# Mutations of a minibinder against nitrogen regulatory protein P-II

The target, bacterial nitrogen regulatory protein P-II, has the sequence: MAEMQMVLIVCDAGVTARVTEIINEAGAPGYTVLHDATGKGESGPRENTPIWPGLNSVILCAVPADCVPNIREGLDALRKQRSARHLPLKMFVWALEEAH

The starting design, a 75-residue minibinder, has the sequence: SSKGAVLIQQLRLPFMDISIYREGDRAKLVVRLKDEKAKKLAEQIAQALVNAYKSAGFKSVEVEVEGDYPLKVSV

The predicted pose of the binder on its target:
């Protein structure tokens, strides 16, 4: 319970709301949503670029380790939805050692 | 009483690299922007990491910017 994990999720801007819902439903105490508001590319991406400013969101949260499986399960379910299958959605997880 | 920063994590994103070091109750982020088009997003990520480590009880968080592109992060 006390061991915290950092979670960083990179996703298409169009699924950000769903991702934050998943994080909340998994019991995260909080999160930060980050995105570039530059307005780049009114036409959107034309090539298969993995991550690109202006079309992506980054979500960062520190969560108890036991929240991570629930977040992962929710993201896996999101990846299976037809509307989200083609969109970037990646998750990075690492231990957050607290100061003593 | 040994001293010295220990590398605890490296994040290699397509548009930036972040190395996170710890020395006792101090943390240091070394950040490098790789794609100038991602400058604002990179600044937001670095700022969010600073805030997260402060909330985890670190007394100070230092940011060092590497590479050719400047980044602005409040500590």
């Amino acid at each position: 319970m006390a061991e915290m994990q950092m979670v960083l999720i990179v996703c298409d801007a169009g699924v950000t709301a769903r991702v934050t819902e998943i994080i909340n439903e998994a019991g995260a105490p909080g999160y930060t949503v980050l995105h570039d508001a530059t307005g780049k590319g009114e036409s959107g991406p034309r090539e298969n670029t993995p991550i690109w400013p202006g079309l992506n969101s980054v979500i960062l949260c520190a969560v108890p380790a036991d929240c991570v499986p629930n977040i992962r399960e929710g993201l896996d379910a999101l990846r299976k939805q037809r509307s989200a299958r083609h969109l970037p959605l990646k998750m990075f997880v690492w231990a957050l050692e607290e100061a003593h | 009483s040994s001293k010295g920063a220990v590398l605890i994590q490296q994040l290699r994103l397509p548009f930036m690299d972040i190395s996170i070091y710890r020395e006792g109750d101090r943390a240091k982020l070394v950040v490098r922007l790789k794609d100038e088009k991602a400058k604002k997003l990179a600044e937001q990520i670095a700022q969010a990491l600073v805030n997260a480590y402060k909330s985890a009880g670190f007394k100070s968080v230092e940011v060092e910017v590497e590479g050719d592109y400047p980044l602005k992060v409040s500590v």

The site lies largely on the target's β-strands, which present the hydrophobic side chains of Met6, Leu34, Val58, Leu60, Phe92 and Trp94. Loops border this surface, carrying Asp36, Trp52 and the C-terminal stretch from Leu96 to Ala99. The binder meets it with two strands, a helix and the adjoining loops.

All structures and effects described here come from a structural model and, though plausible, have not been verified by experiment. Each variant is made from, and compared with, the best design so far, called the template.

## 1. Ala38 to Arg

Binder Ala38 sits in a loop just before the helix and makes no lasting contact with the target. With Arg here, the variant is a much better predicted binder and becomes the template. Arg38 forms a salt bridge with target Asp36. The gain probably comes from placing a larger, polar side chain within reach of an acidic loop residue that alanine is too short to meet.

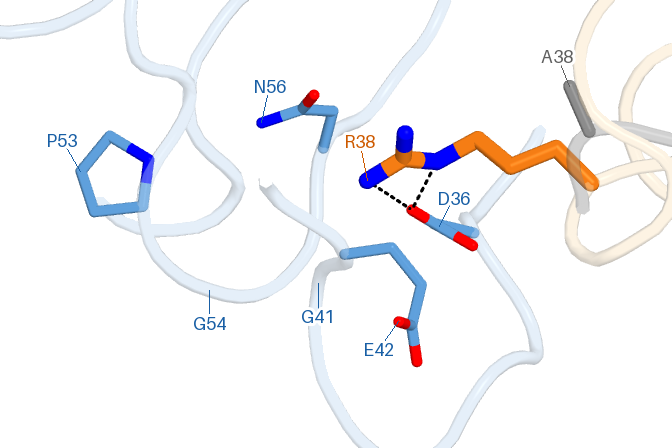
Ala38 to Arg near target Asp36, Gly54 and Asn56, with the old side chain in gray, the new one in orange and target residues in blue. These views use one predicted model apiece and draw its polar contacts as dashes; the text goes by what most predictions agree on, which may be fewer bonds.

## 2. Arg12 to Lys

Arg12, in the binder's first strand, only grazes target Phe92. The Lys variant is a comparable predicted binder, and Arg12 stays. Lys12 brushes Phe92 just as lightly. Both residues are long and positively charged, and the choice between them seems to matter little at so marginal a contact.

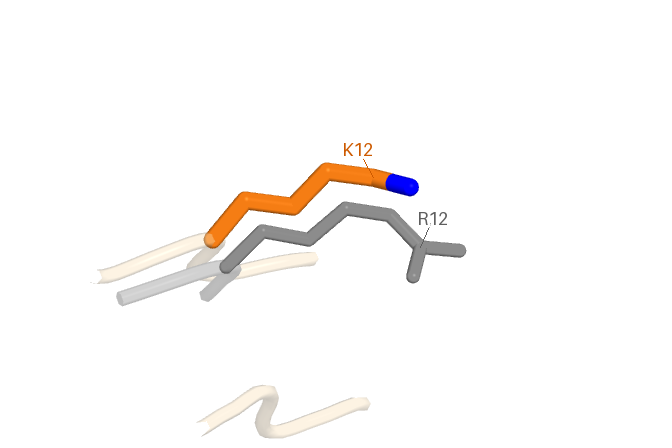
Arg12 to Lys, with no target residue near enough to be drawn.

## 3. Ala56 to Met

Ala56, at the end of the binder's helix, rests against target Leu96, and its backbone hydrogen-bonds to that of target Ala99. Mutation to Met gives a much poorer predicted binder, which is discarded. Met56 touches target Leu96 and Glu98, but the backbone bond is absent. A small side chain probably lets the helix lie close to the target's C-terminal stretch, and a larger one may crowd it.

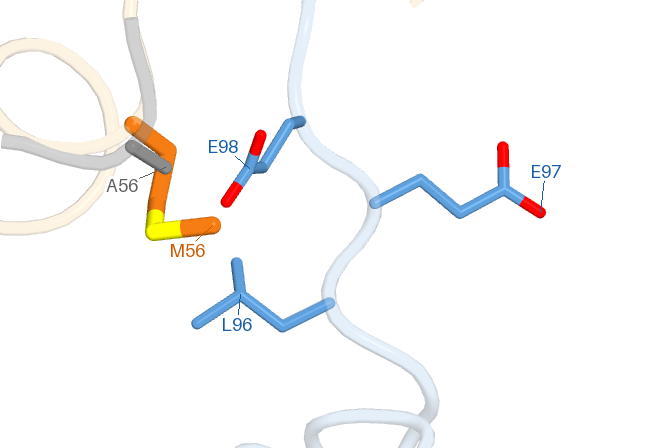
Ala56 to Met beside target Leu96, Glu97 and Glu98.

## 4. Leu49 to Ala

Binder Leu49 projects from the middle of the helix onto target Leu60 and Trp94. The Ala variant is a far poorer predicted binder, so Leu49 is retained. The model no longer places the binder reliably, and no new contacts can be assigned. Cutting the side chain back to a methyl group likely leaves a gap in the hydrophobic center of the interface.

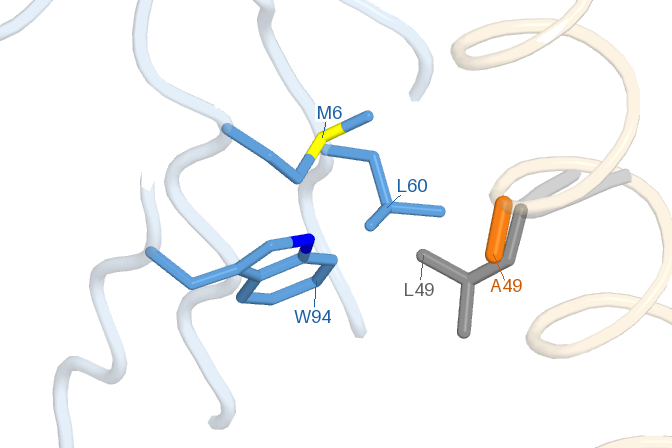
Leu49 to Ala among target Met6, Leu60 and Trp94.

## 5. Ile20 to Trp

Ile20, in the binder's second strand, lies against target Trp94. Replacing it with Trp makes a much poorer predicted binder, and the template is unchanged. Trp20 still meets Trp94, but contacts move elsewhere: binder Arg38 gains target Thr38, and target Met6 touches binder Leu49 instead of Ala52. This rearrangement suggests that the indole is too bulky for a space that isoleucine already fills.

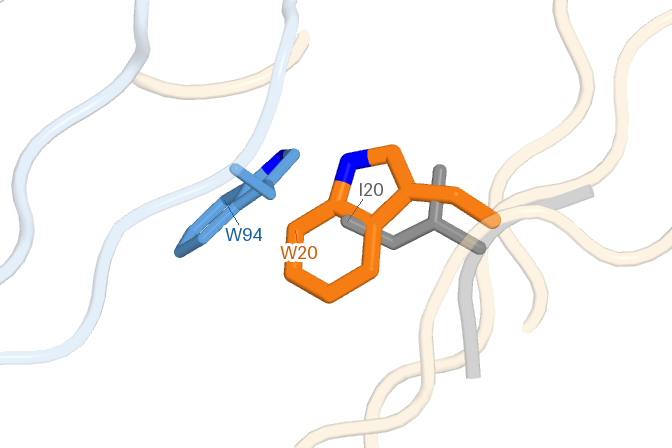
Ile20 to Trp next to target Trp94.

## 6. Phe58 to Tyr

Phe58, in the loop after the binder's helix, leans on target Ala99. The Tyr variant is a better predicted binder and is adopted, so the template now carries Arg38 and Tyr58. Tyr58 keeps the Ala99 contact and adds a hydrogen bond to the backbone of target Glu97. Tyrosine differs from phenylalanine only by a hydroxyl, which probably secures the target's C-terminal stretch without sacrificing the ring's packing.

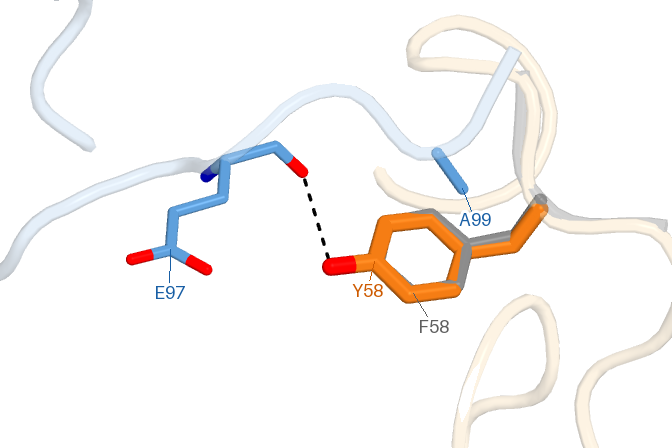
Phe58 to Tyr with target Glu97 and Ala99.

## 7. Lys37 to Asp

Lys37, in the binder loop leading into the helix, makes slight contact with target Ser43. Reversing its charge with Asp yields an equivalent predicted binder, and the mutation is not kept. Asp37 has no persistent partner on the target. Neither the positive charge nor the touch on Ser43 appears to contribute much.

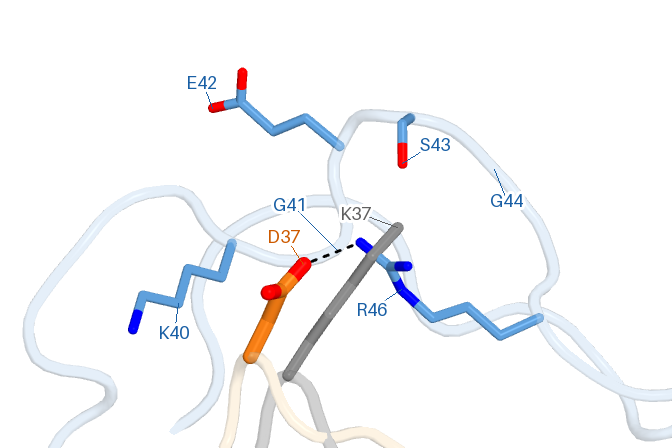
Lys37 to Asp near the target loop containing Lys40, Glu42, Ser43 and Arg46.

## 8. Leu13 to Ala

Leu13, in the binder's first strand, covers target Val10 and Phe92. With Ala in its place, the design is a much poorer predicted binder, and Leu13 remains. The model finds no dependable arrangement for the complex. As at binder position 49, the likely cause is the loss of a side chain large enough to bury hydrophobic surface on the target's strands.

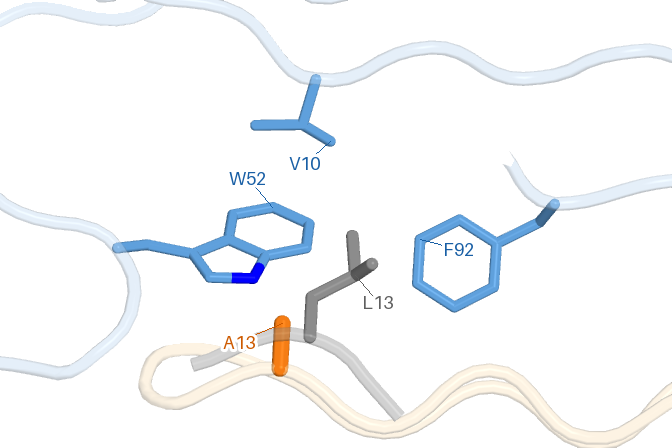
Leu13 to Ala with target Val10, Trp52 and Phe92.

## 9. Arg22 to Lys

Arg22, in the binder's second strand, forms a salt bridge with target Glu97. The Lys variant is neither a better nor a poorer predicted binder, so Arg22 stays. Lys22 preserves the salt bridge and hydrogen-bonds to the backbone of target Glu98, while the backbone bond between binder Ala56 and target Ala99 disappears. Either positive side chain seems to serve, and the Ala56 bond is apparently not indispensable.

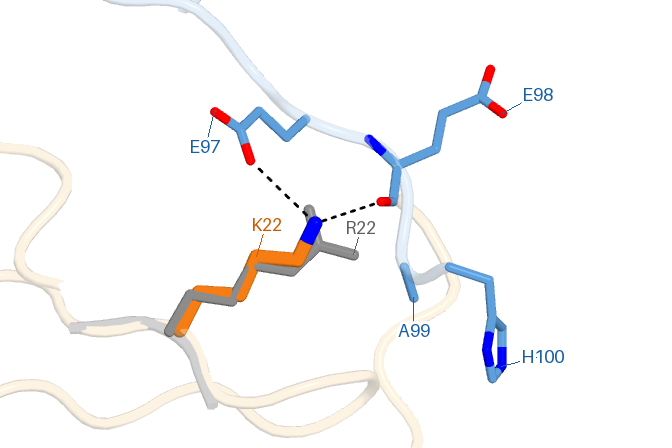
Arg22 to Lys alongside target Glu97, Glu98, Ala99 and His100.

## 10. Ala56 to Ile

Binder Ala56, which touches target Leu96 and shares a backbone hydrogen bond with target Ala99, here becomes the β-branched Ile. The result is a poorer predicted binder and is set aside. Ile56 keeps the Leu96 contact but not the hydrogen bond. Binder Ala48 gains target Leu60 and binder Tyr58 gains target Glu98, while binder Ala52 leaves target Met6.

Since variant 9 loses the same bond at no net cost, crowding at the helix end is the likelier explanation for both Ile and Met. The contacts do not show why Ile is the milder of the two.

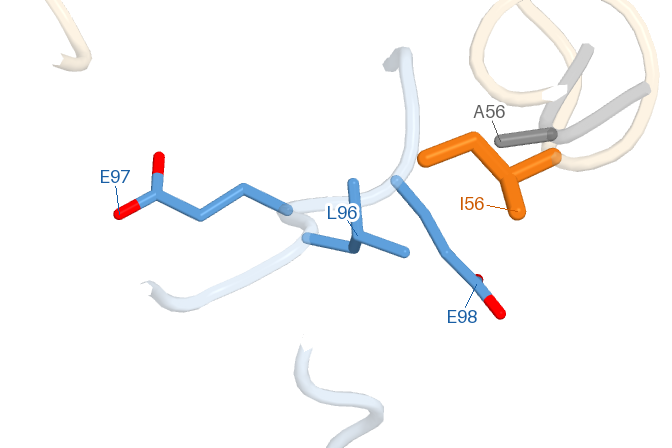
Ala56 to Ile beside target Leu96, Glu97 and Glu98.

## 11. Lys37 to Glu

Binder Lys37, the loop residue that skims target Ser43, is changed to Glu. This variant is as good a predicted binder as the template, which keeps Lys37. Glu37 makes only slight contact with target Lys40, and the opposite charges form no salt bridge. Together with the Asp variant, this suggests that either sign of charge is acceptable here.

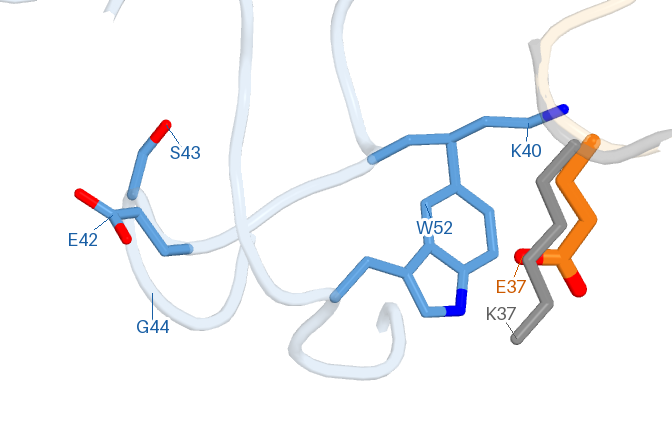
Lys37 to Glu near target Lys40, Glu42, Ser43 and Trp52.

## 12. Asp25 to Arg

Asp25, in the loop after the binder's second strand, just reaches target Ala99. Mutation to Arg produces a similar predicted binder and is not carried forward. The longer Arg25 lies against target Ala99 and His100. These residues form the very end of the target chain, which may be too mobile and exposed for extra contact to add much.

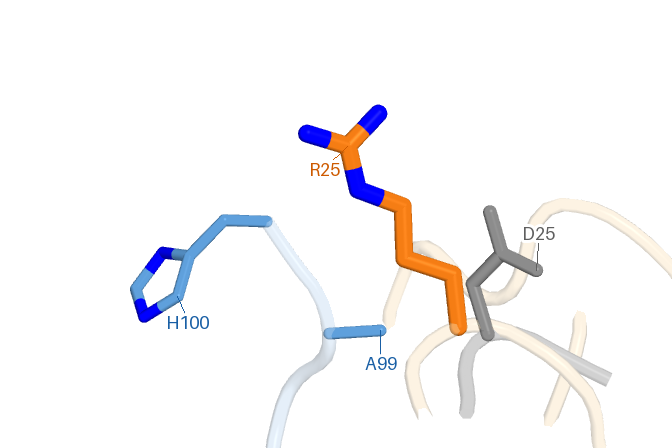
Asp25 to Arg with target Ala99 and His100.

## 13. Gln44 to Ser

Gln44, in the binder's helix, rests on target Leu34. The Ser variant is a predicted binder on a par with the template, and Gln44 is retained. Despite its small size, Ser44 still touches Leu34. Binder Leu41 and Ile45 also cover that leucine in the template, which may explain why the length of glutamine is not needed.

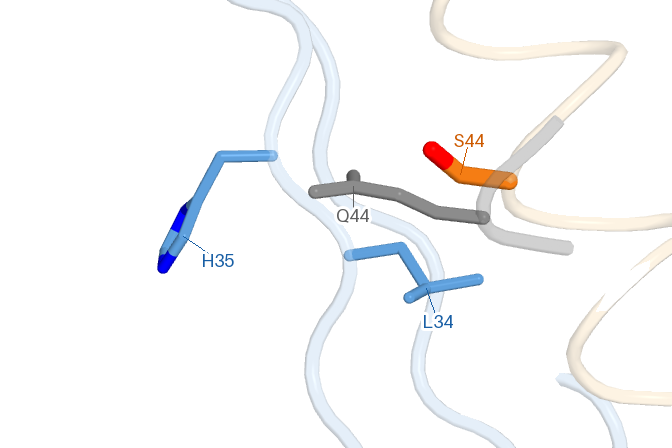
Gln44 to Ser next to target Leu34 and His35.

## 14. Arg38 to His

In the template, binder loop residue Arg38 lies against target Asp36, forms a salt bridge with it and hydrogen-bonds to the backbone of target Gly54. With His instead, the design is a comparable predicted binder, and Arg38 stays. His38 only brushes Asp36, without the salt bridge or the hydrogen bond.

The salt bridge therefore cannot be the whole explanation for the gain over alanine. A sizeable polar side chain facing Asp36 may be enough, although the contacts do not explain how histidine keeps pace with arginine.

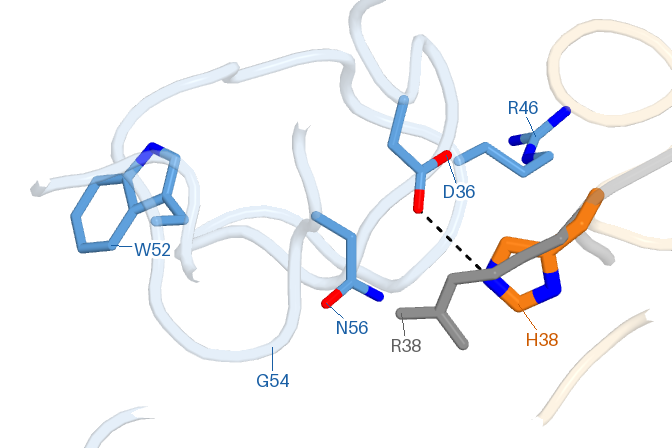
Arg38 to His among target Asp36, Arg46, Trp52, Gly54 and Asn56.

## 15. Asp35 to Ser

Asp35, in the binder loop before the helix, has no regular contact with the target. Changing it to Ser leaves an essentially equal predicted binder, and the template stands. Ser35 likewise finds no partner. The position seems to lie outside the working interface, where its negative charge makes little difference.

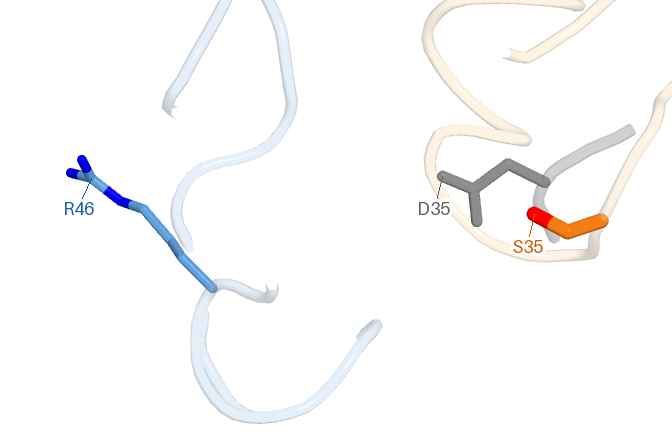
Asp35 to Ser in the vicinity of target Arg46.

## 16. Lys37 to Val

Binder Lys37, with its light touch on target Ser43, is replaced by Val. The variant is a much poorer predicted binder and is dropped. Val37 makes no lasting contact, and the binder shifts its position on the target. Loss of the Ser43 contact cannot account for this, because Asp and Glu also give it up. A hydrophobic, β-branched residue may instead disfavor the backbone shape leading into the helix.

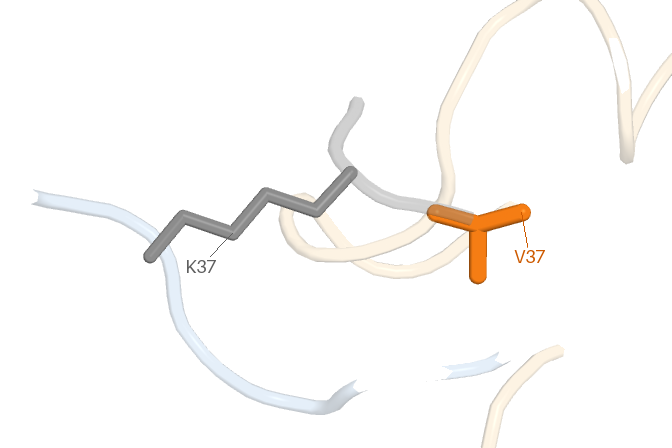
Lys37 to Val, with the template binder superimposed on the variant's pose and no target residue near enough to be drawn.

## 17. Ile8 to Phe

Ile8, in the binder's first strand, sits at the fringe of target Trp94 and Ala95. Phe at this position gives a far poorer predicted binder, so Ile8 is kept. Phe8 presses against target Trp94, Ala95 and Glu97, and binder Arg22 also comes to lie against Glu97. The added contacts do not themselves explain the loss. The ring may crowd this edge of the site or hinder solvation of the glutamate.

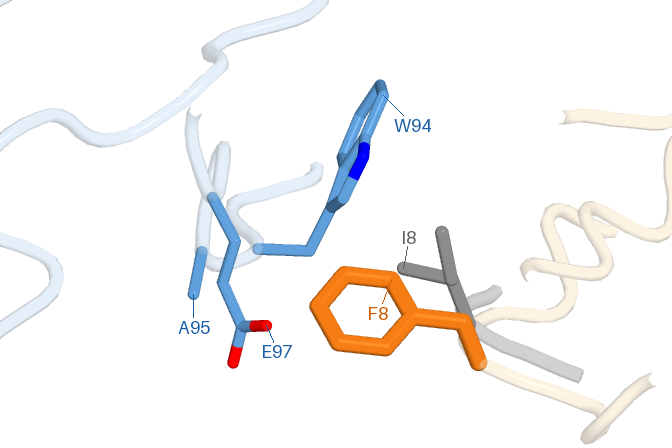
Ile8 to Phe with target Trp94, Ala95 and Glu97.

## 18. Tyr58 to Asp

Binder loop residue Tyr58 touches target Ala99 and hydrogen-bonds to the backbone of target Glu97. The Asp variant is a poorer predicted binder, and Tyr58 remains. Asp58 keeps the Ala99 contact but lacks the bond to the Glu97 backbone, which now partners binder Arg22. Binder Ala48 gains target Leu60, while Ala52 loses target Met6 and Ala56 loses its backbone bond to target Ala99.

Aspartate is probably too short to stand in for tyrosine, and its charge is ill suited to the neighborhood of target Glu97 and Glu98.

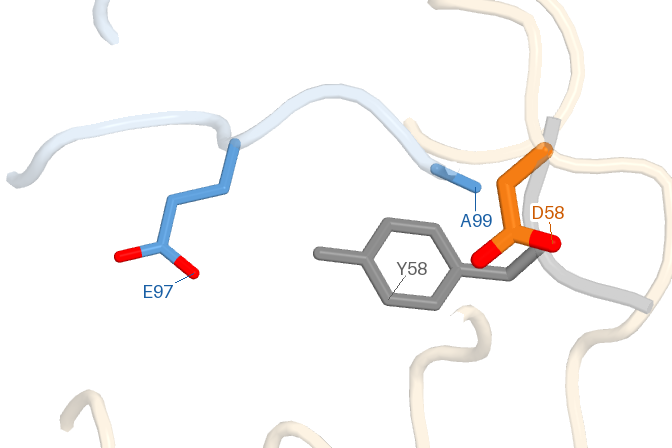
Tyr58 to Asp with target Glu97 and Ala99.

## 19. Asp25 to Tyr

Asp25, the binder loop residue in slight contact with target Ala99, is mutated to Tyr. This makes a much poorer predicted binder, and the mutation is not adopted. Tyr25 merely grazes target Ala99 and His100, so the contacts offer no clear cause. Since Arg is tolerated, neither length nor loss of the negative charge is a likely reason; the exposed loop may prefer charged residues to an aromatic ring.

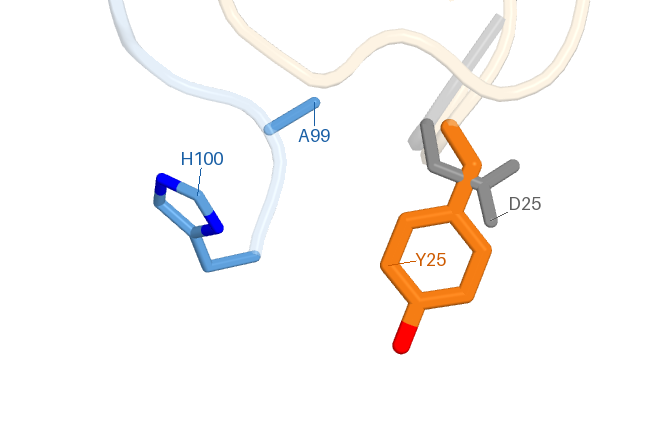
Asp25 to Tyr with target Ala99 and His100.

## The final design

The best design is variant 6, which combines Ala38 to Arg with Phe58 to Tyr. It is a much better predicted binder than the starting design, and its interface is modelled with confidence.

Its sequence is: SSKGAVLIQQLRLPFMDISIYREGDRAKLVVRLKDEKRKKLAEQIAQALVNAYKSAGYKSVEVEVEGDYPLKVSV

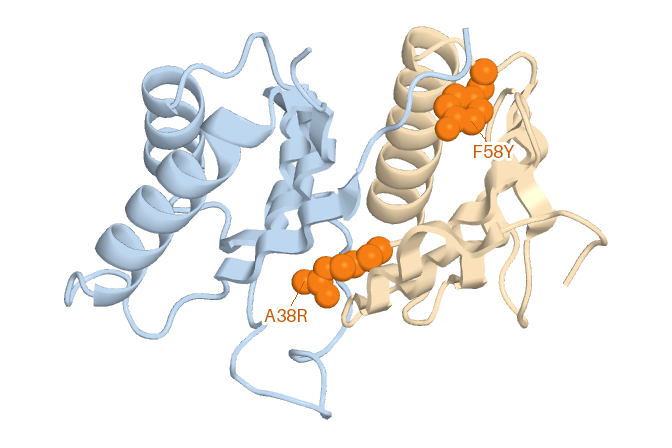
The whole final complex, with the target in pale blue, the binder in pale orange and the side chains that differ from the start as orange spheres.

## What the predictions favor against this target

The predictions favor a closely fitted hydrophobic center. Binder Leu13, over target Val10 and Phe92, and Leu49, over target Leu60 and Trp94, both need more nonpolar bulk than alanine offers. Binder Leu11, Leu41, Ile45 and Tyr53 extend this surface, though none is tested by mutation. Added bulk is disfavored around it: isoleucine is preferred to the aromatics tried at binder positions 8 and 20, and alanine to Met or Ile at 56.

At the rim, the model favors polar groups that reach the target's loops. These are Arg or His at binder position 38 facing target Asp36, and Tyr at 58 bonding to the backbone of target Glu97. Arg and Lys serve equally at binder position 22, opposite the Glu97 side chain.

Binder positions 12, 25, 35, 37 and 44 accept the charged or polar replacements tried, without predicted gain. Peripheral positions still have limits, and Tyr at 25 and Val at 37 are best avoided, as is Asp at 58. In these predictions, a side chain of suitable size and polarity matters more than simply touching more of the target.